Fitting a minibinder to an Immunity protein 35 domain

The surface this binder covers is a patch of proline-studded loops, flanked by short helices and backed by a little exposed strand. It belongs to an Immunity protein 35 domain-containing protein from Hyphomicrobiales, and the sequence may be just one domain of that protein. The binder is a helical miniprotein of 89 residues.

Target: MDVHNAAEAETIFRTKFLSTLKHDFVVLETQEHDFGWVFLYTTRRYVETKDPSTLVPGSGPVVVLRNGDVVPLTTSAPPDMAIAAFEADWRKAQGR

Starting binder: SEEVDRLVERLFSKYGGNAWEIIEKVVNVMKKRGISPEIIEKYRQLFYQVSYMPSPEEIMKMFKKIFKMMAKDFGMSVEELLEKILKAR

The predicted pose of the binder on its target:
């Protein structure tokens, strides 16, 4: 499946990834990259309360590739480092 | 409290606002206190999630809240915890 824009990518992110989780999550940020889109997300309750006790551990960045694949990134590194490492691996796999 | 605010400001000033360096110092303090790896990882991930915030002021505010949670969990004052983090290598 070809993903053409952020709105389509978000629909895929919500239906393939967020729908499998127990908590009520909302998107904080969407980043467009050559490989696709990165979603940063958190609980609705955190957005409303700013109470860190409402955060869910393991809520790391998630990539939606332009072919529709969904790739959760490592939570063992800062988000921007996880995204950069994924991009480097992606470029290597493209034979560039 | 005003002293907690001052200590958090000192912590962020010491590391040039670099949240990642602060998180590593916090992890080191937890390790030295014998905190289980599972609890260390929980707090590491909470700090990572709040460090997405777009402003340094919001990041400091959220770190302060997590420090309060940690202090309660570890049976110490927030001031004592922050002093240990400030002194960590």
């Amino acid at each position: 499946m070809d993903v053409h824009n952020a709105a389509e990518a978000e629909t895929i992110f919500r239906t393939k990834f967020l729908s499998t989780l127990k908590h009520d999550f909302v998107v904080l940020e969407t980043q467009e990259h050559d490989f696709g889109w990165v979603f940063l997300y958190t609980t609705r309750r955190y957005v409303e309360t700013k109470d860190p006790s409402t955060l869910v551990p393991g809520s790391g960045p998630v990539v939606v590739l332009r072919n529709g694949d969904v790739v959760p990134l490592t939570t063992s590194a800062p988000p921007d480092m996880a995204i950069a490492a994924f991009e480097a691996d992606w470029r290597k796999a493209q034979g560039r | 409290s005003e002293e907690v605010d001052r200590l958090v400001e000192r912590l962020f000033s010491k590391y040039g606002g670099n949240a990642w360096e602060i998180i590593e110092k916090v992890v080191n303090v937890m390790k030295k206190r014998g905190i289980s790896p599972e609890i260390i990882e929980k707090y590491r991930q909470l700090f990572y999630q709040v460090s997405y915030m777009p402003s340094p002021e919001e990041i400091m505010k959220m770190f302060k809240k997590i420090f309060k949670m940690m202090a309660k969990d570890f049976g110490m004052s927030v001031e004592e915890l922050l002093e240990k983090i400030l002194k960590a290598r």

At the outset, the binder's third helix lies along the target's loops at L55 to G58 and T75 to P79. Its fourth helix meets the target around K50 and P52, and W20 reaches from its second helix to target P78.

Each mutant is built on the best design so far, which I call the parent, and is compared with it. Every structure and every change in binding here is predicted, with nothing measured.

I66A in the binder is expected to lower affinity for the target. I66, on the fourth helix, rests against the ring of target P52, and with alanine there the complex can no longer be modelled with confidence. A lone methyl group probably falls short of the proline. The starting design remains the parent.

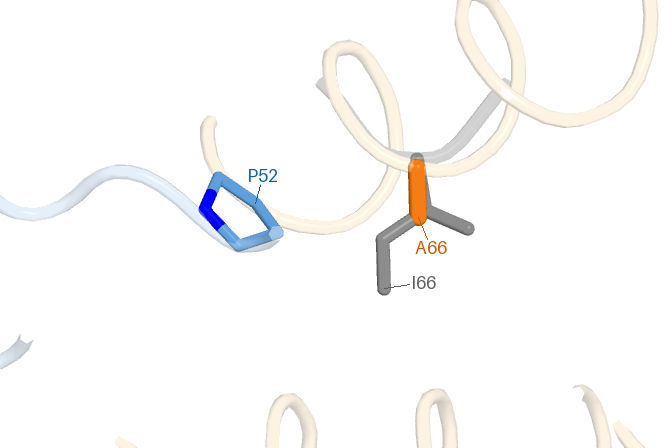
I66A beside target P52, with the old side chain in gray, the new one in orange and the target in blue. Dashes in these pictures mark polar contacts in a single prediction; some don't hold up in repeat predictions, and the text doesn't count them.

For F74I, the predicted binding outlook is neutral. This position is farther along the fourth helix, where neither phenylalanine nor isoleucine keeps up a contact with the target. Binder L46 picks up target L55, to no evident benefit, and the substitution is not kept.

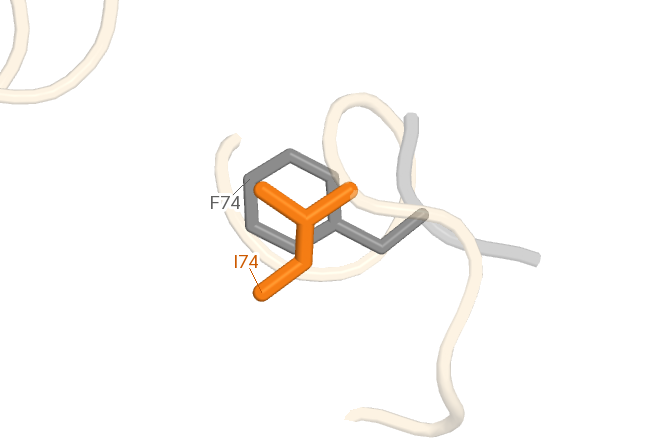
F74I, with no target residue close enough to be drawn.

I'd call W20H+Q49I a predicted loser for binding. In the parent, W20 covers target P78, while Q49 on the third helix lies against target L55 and hydrogen bonds to the backbone of V56. The mutant has no reliable placement. Histidine offers a smaller ring and isoleucine cannot make that hydrogen bond, so either could be responsible.

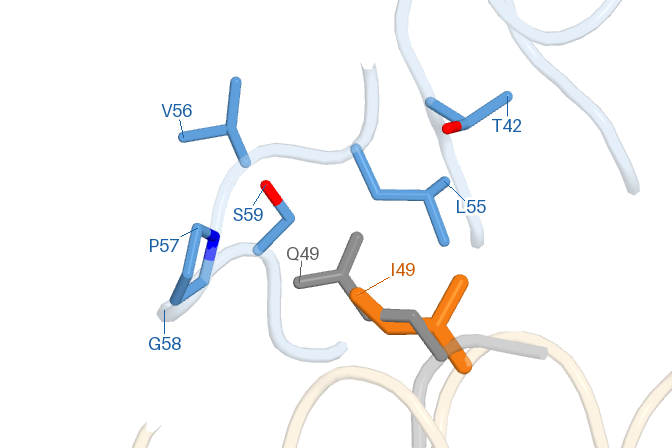
Q49I with target T42 and L55 to S59.

Against the parent, V50Y likely loses on predicted binding. Binder V50 sits on the third helix against target Y46, and the tyrosine version gives no trustworthy complex. My inference is that a large, rigid ring crowds a space that suits valine.

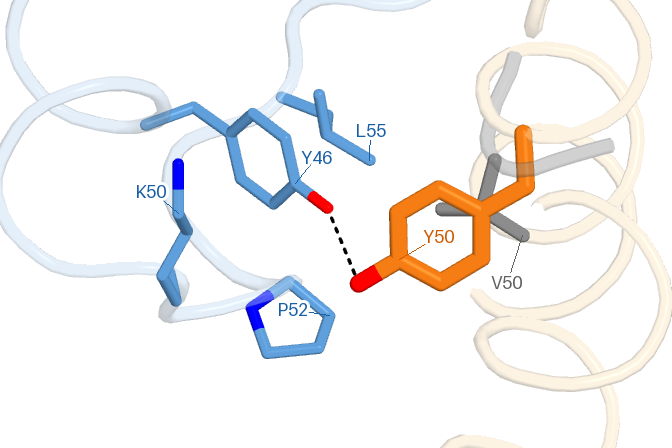
V50Y with target Y46, K50, P52 and L55.

W20K+Y48W is expected to weaken binding. Binder W20 and Y48 both meet target P78, and Y48, from the third helix, also covers A77. Aromatic faces make good partners for proline rings. This mutant removes one and enlarges the other, and its position on the target becomes uncertain, though the two effects cannot be separated.

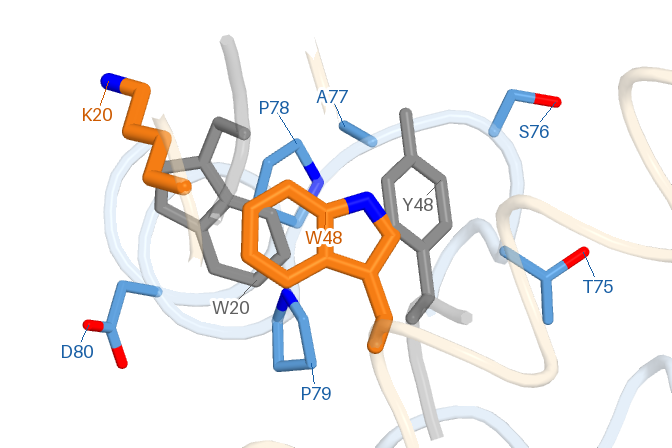
Y48W and W20K with target T75 to D80.

With M53E, the computed outlook for binding is strongly positive. Methionine, in the loop after the binder's third helix, only grazes target Y46. Glutamate hydrogen bonds to that tyrosine and forms a salt bridge with target K50, while binder L46 gains contact with target L55. A hydroxyl and a positive charge side by side are natural partners for a carboxylate, which probably explains the large gain. This mutant becomes the parent.

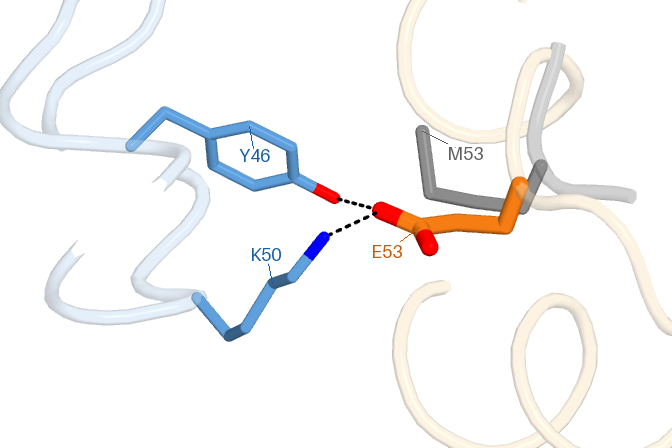
M53E with target Y46 and K50.

I'd expect Y48R to be a loser for binding. The binder's tyrosine spans target A77, P78 and P79. Arginine turns instead to T75 and hydrogen bonds to the backbone of target S59, while binder W20 adds target A77 and binder Q45 settles against target G58. These new contacts apparently do not repay the loss of a ring over the prolines.

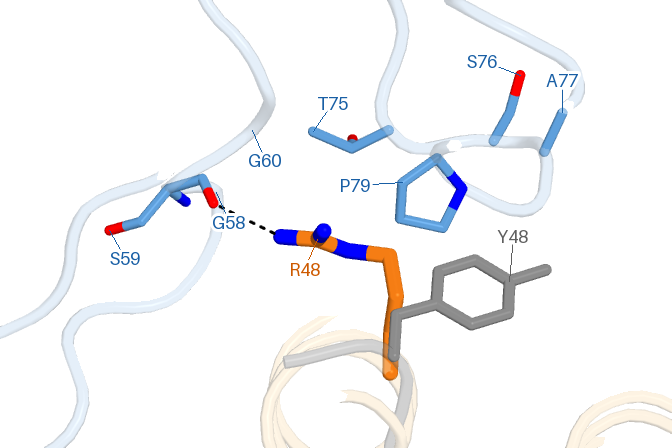
Y48R with target G58 to G60, T75 to A77 and P79.

Set against the parent, V50I+E53L+K65A+M69Q is predicted to lose heavily. All four binder positions face the same end of the site: V50 touches target Y46 and P52, E53 pairs with Y46 and K50, K65 meets P52 and the K50 backbone, and M69 covers P52 and S53. No dependable complex emerges. Losing the glutamate is an obvious suspect, but any of the others may contribute.

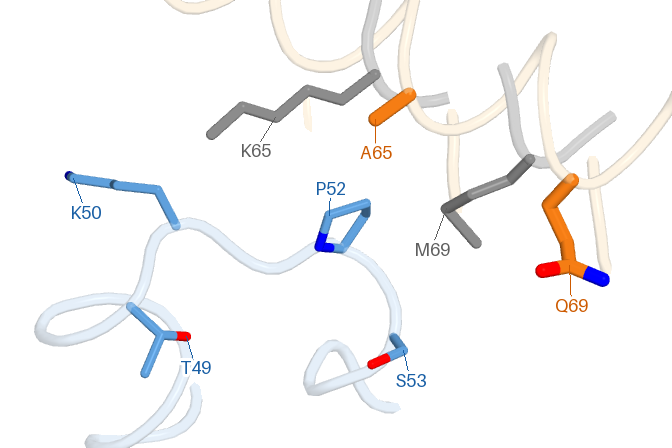
K65A and M69Q with target T49, K50, P52 and S53.

L46I+M62I in the binder is expected to raise affinity. On the third helix, I46 keeps leucine's contacts with target L55 and P57. On the fourth, I62 meets target P52, where methionine lay against Y46 and K50. Binder K42 gains target P57 and binder Q45 sits closer against target T75, while binder V50 lets go of target Y46. The branched side chains may seat the helices more snugly, though neither can claim the credit alone. Both pass into the new parent.

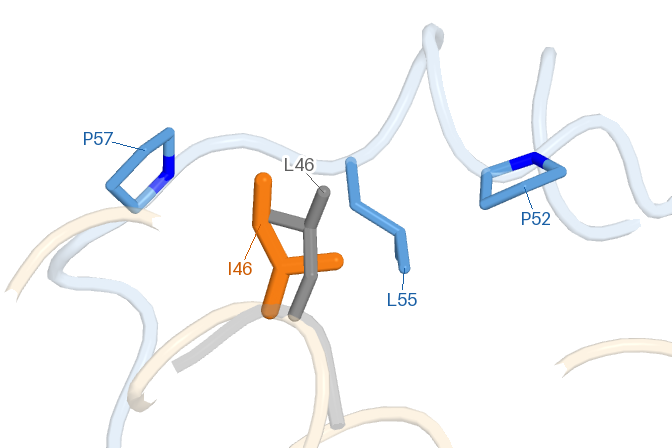
L46I with target P52, L55 and P57.

The predicted binding outlook for E41I+R44Q+Y48I+Y52E is sharply negative. On the binder's third helix, positions 41 and 44 have little hold on the target before or after. The tyrosines matter more to the contacts, with Y48 covering target A77 to P79 and Y52 covering target L28, L40 and P79. In the mutant the binder shifts, I48 landing on target L55 and E52 on P57, and binder K65 loses its hydrogen bond to the target K50 backbone. Stripping both rings from this nonpolar patch plausibly unseats the helix.

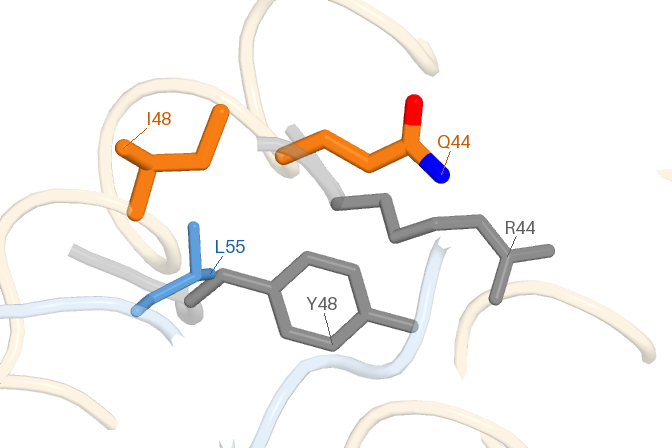
Y48I and R44Q near target L55, with the old binder laid onto the new pose.

I'd count Y52F as a loser for predicted binding. The binder's phenylalanine touches target L28, L40 and P79 just as tyrosine does. Only a hydroxyl is gone, and the contacts do not explain why that costs anything.

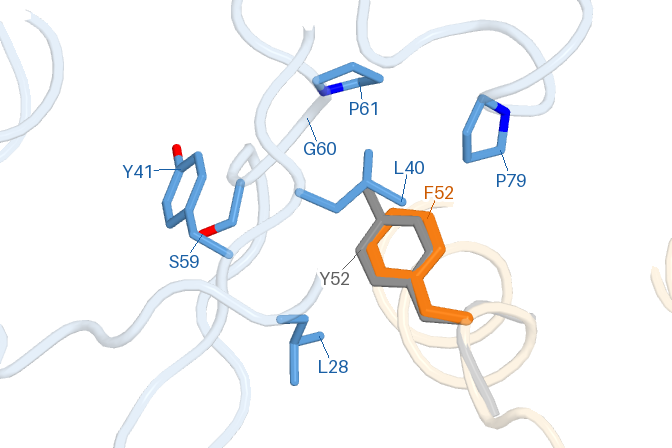
Y52F with target L28, L40, Y41, S59 to P61 and P79.

Against the parent, W20Y+Q45S+Y52R+I66V likely wins on computed binding. Binder Y20 keeps target P78, gives up P79 and adds a hydrogen bond to D80. Binder S45 retains the hydrogen bond to the target G58 backbone, trading T75 for P57. Binder R52 leaves target L28 and P79 but stays on L40 and hydrogen bonds to the Y41 backbone. Binder V66 still reaches target P52.

Elsewhere, binder R44 gains target S76, I46 leaves target L55 and P57, and K65 drops its bond to the target K50 backbone. Adding polar bonds while keeping some nonpolar contact may be what pays, but no substitution is tested alone. All four are carried forward.

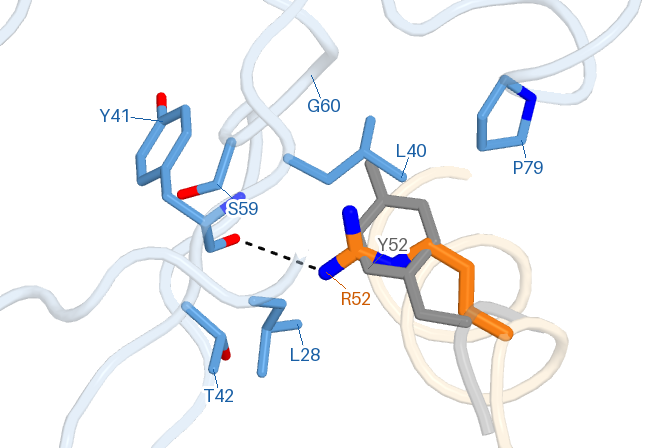
Y52R with target L28, L40 to T42, S59, G60 and P79.

K42R+R44V+S45A+V50Y is expected to cut affinity severely. Along the parent's third helix, K42 and S45 meet target P57, S45 bonds to the G58 backbone, R44 lies against target S76, and V50 just brushes target Y46 and L55. The mutant cannot be placed with any assurance. V50Y was already unfavorable by itself, and alanine lacks serine's hydroxyl, so there is more than one plausible cause.

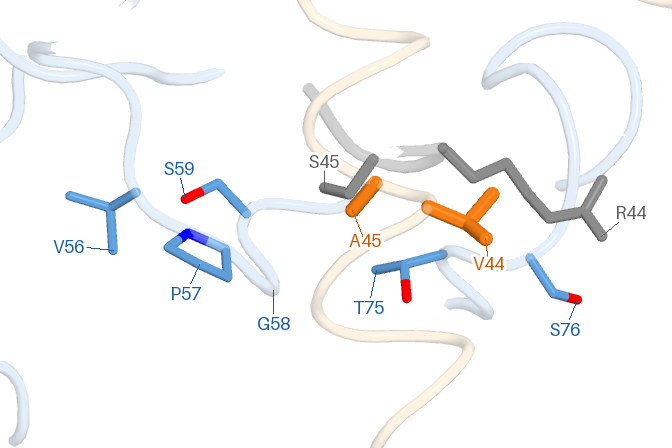
S45A and R44V with target V56 to S59, T75 and S76.

For Y48W+E58Y, the modelled binding outlook is negative. Binder W48 keeps target A77 and P78 but loses P79. On the fourth helix, Y58 lies against target K50, which glutamate hardly reached. The bigger ring at 48 may fit the prolines less well, or removing a negative charge near the lysine may hurt.

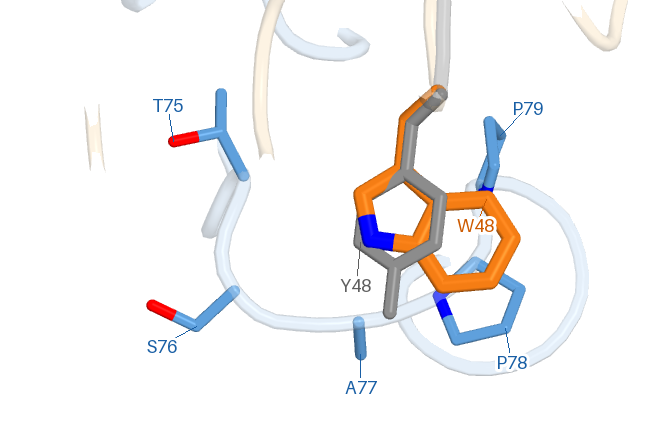
Y48W with target T75 to P79.

I'd call Y20V+E41R+E53V+I62L a loser in predicted affinity. Binder V20 still touches target P78 but cannot hydrogen bond to D80, R41 loses the glutamate's bond to target S76, and V53 gives up both Y46 and K50 on the target. Binder L62 only skims the K50 and P52 surface that isoleucine covered. Binder I46, V50 and K65 pick up target P57, P52 and the K50 backbone respectively, which seems too little to replace the lost polar pairings.

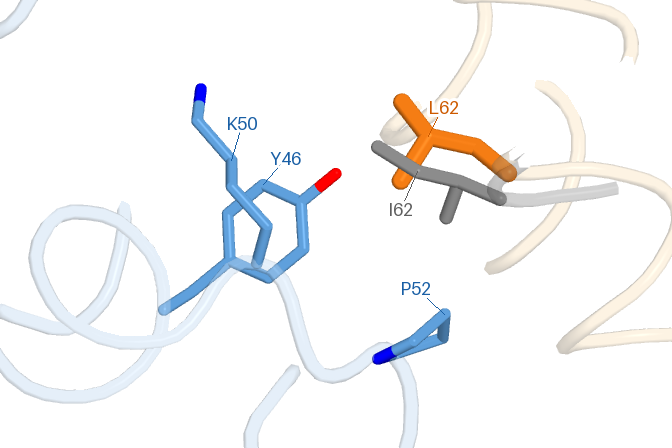
I62L with target Y46, K50 and P52.

Compared with the parent, R44Q+R52M likely ties on predicted binding. Binder Q44 stays against target S76 and hydrogen bonds to its backbone, while binder E41 loses its own bond to that serine. Binder M52 keeps target L40 and swaps the Y41 backbone bond for contact with P79. The exchanges appear to balance, and the parent stays.

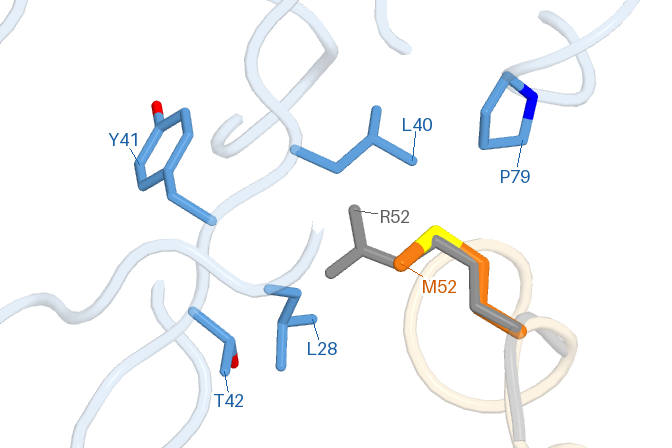
R52M with target L28, L40 to T42 and P79.

Y48W+I62W in the binder is expected to lower affinity by a wide margin. In the parent, Y48 covers target A77 to P79 and I62 nestles against target K50 and P52. With tryptophan at both, no convincing bound arrangement is found. The drop is steeper than for Y48W+E58Y, which suggests that position 62 has little room, although I62W is never tried alone.

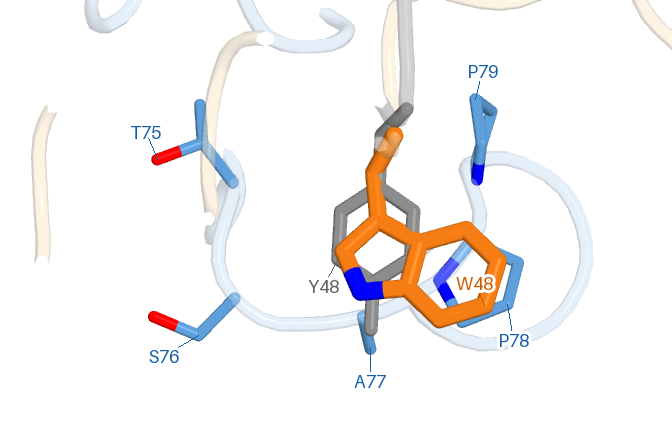
Y48W with target T75 to P79.

The best design overall combines M53E, L46I+M62I and W20Y+Q45S+Y52R+I66V. It is predicted to bind far better than the starting design, and its interface is modelled with confidence.

Final binder: SEEVDRLVERLFSKYGGNAYEIIEKVVNVMKKRGISPEIIEKYRSIFYQVSREPSPEEIMKIFKKVFKMMAKDFGMSVEELLEKILKAR

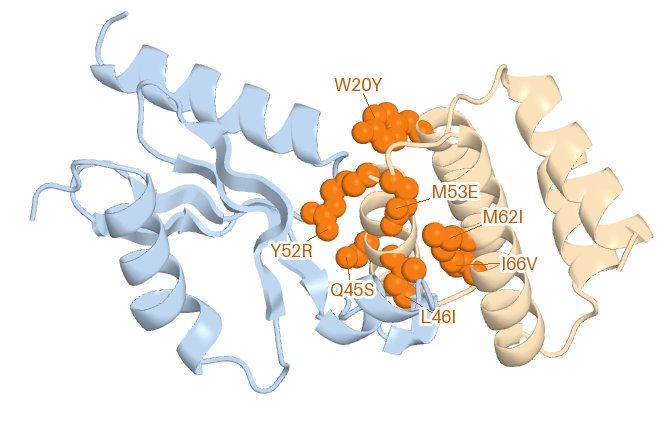
The whole final complex, with the target in pale blue, the binder in pale orange and side chains that differ from the start as orange spheres.

The predictions favor a binder that covers this target's prolines and supplies partners for the polar groups beside them. The clearest preference is for glutamate at binder position 53, facing target Y46 and K50. Tyrosine is favored at 48, across target A77 to P79, since every mutant replacing it fares worse. Around target P52, the best design uses medium-sized nonpolar side chains, I62, V66 and M69, along with the stem of K65.

Other preferences rest on combined substitutions and are less certain. Tyrosine at binder position 20 serves both target P78 and D80, while binder S45 and Q49 hydrogen bond to the target backbone at G58 and V56. Position 52 appears to accept a long side chain against target L40, either arginine or methionine.

The predictions argue against tyrosine at binder position 50, alanine at 66, arginine at 48 and phenylalanine in place of tyrosine at 52. They also discourage combinations that put tryptophan at 48 or 62, or that exchange the glutamate at 53 for a nonpolar residue.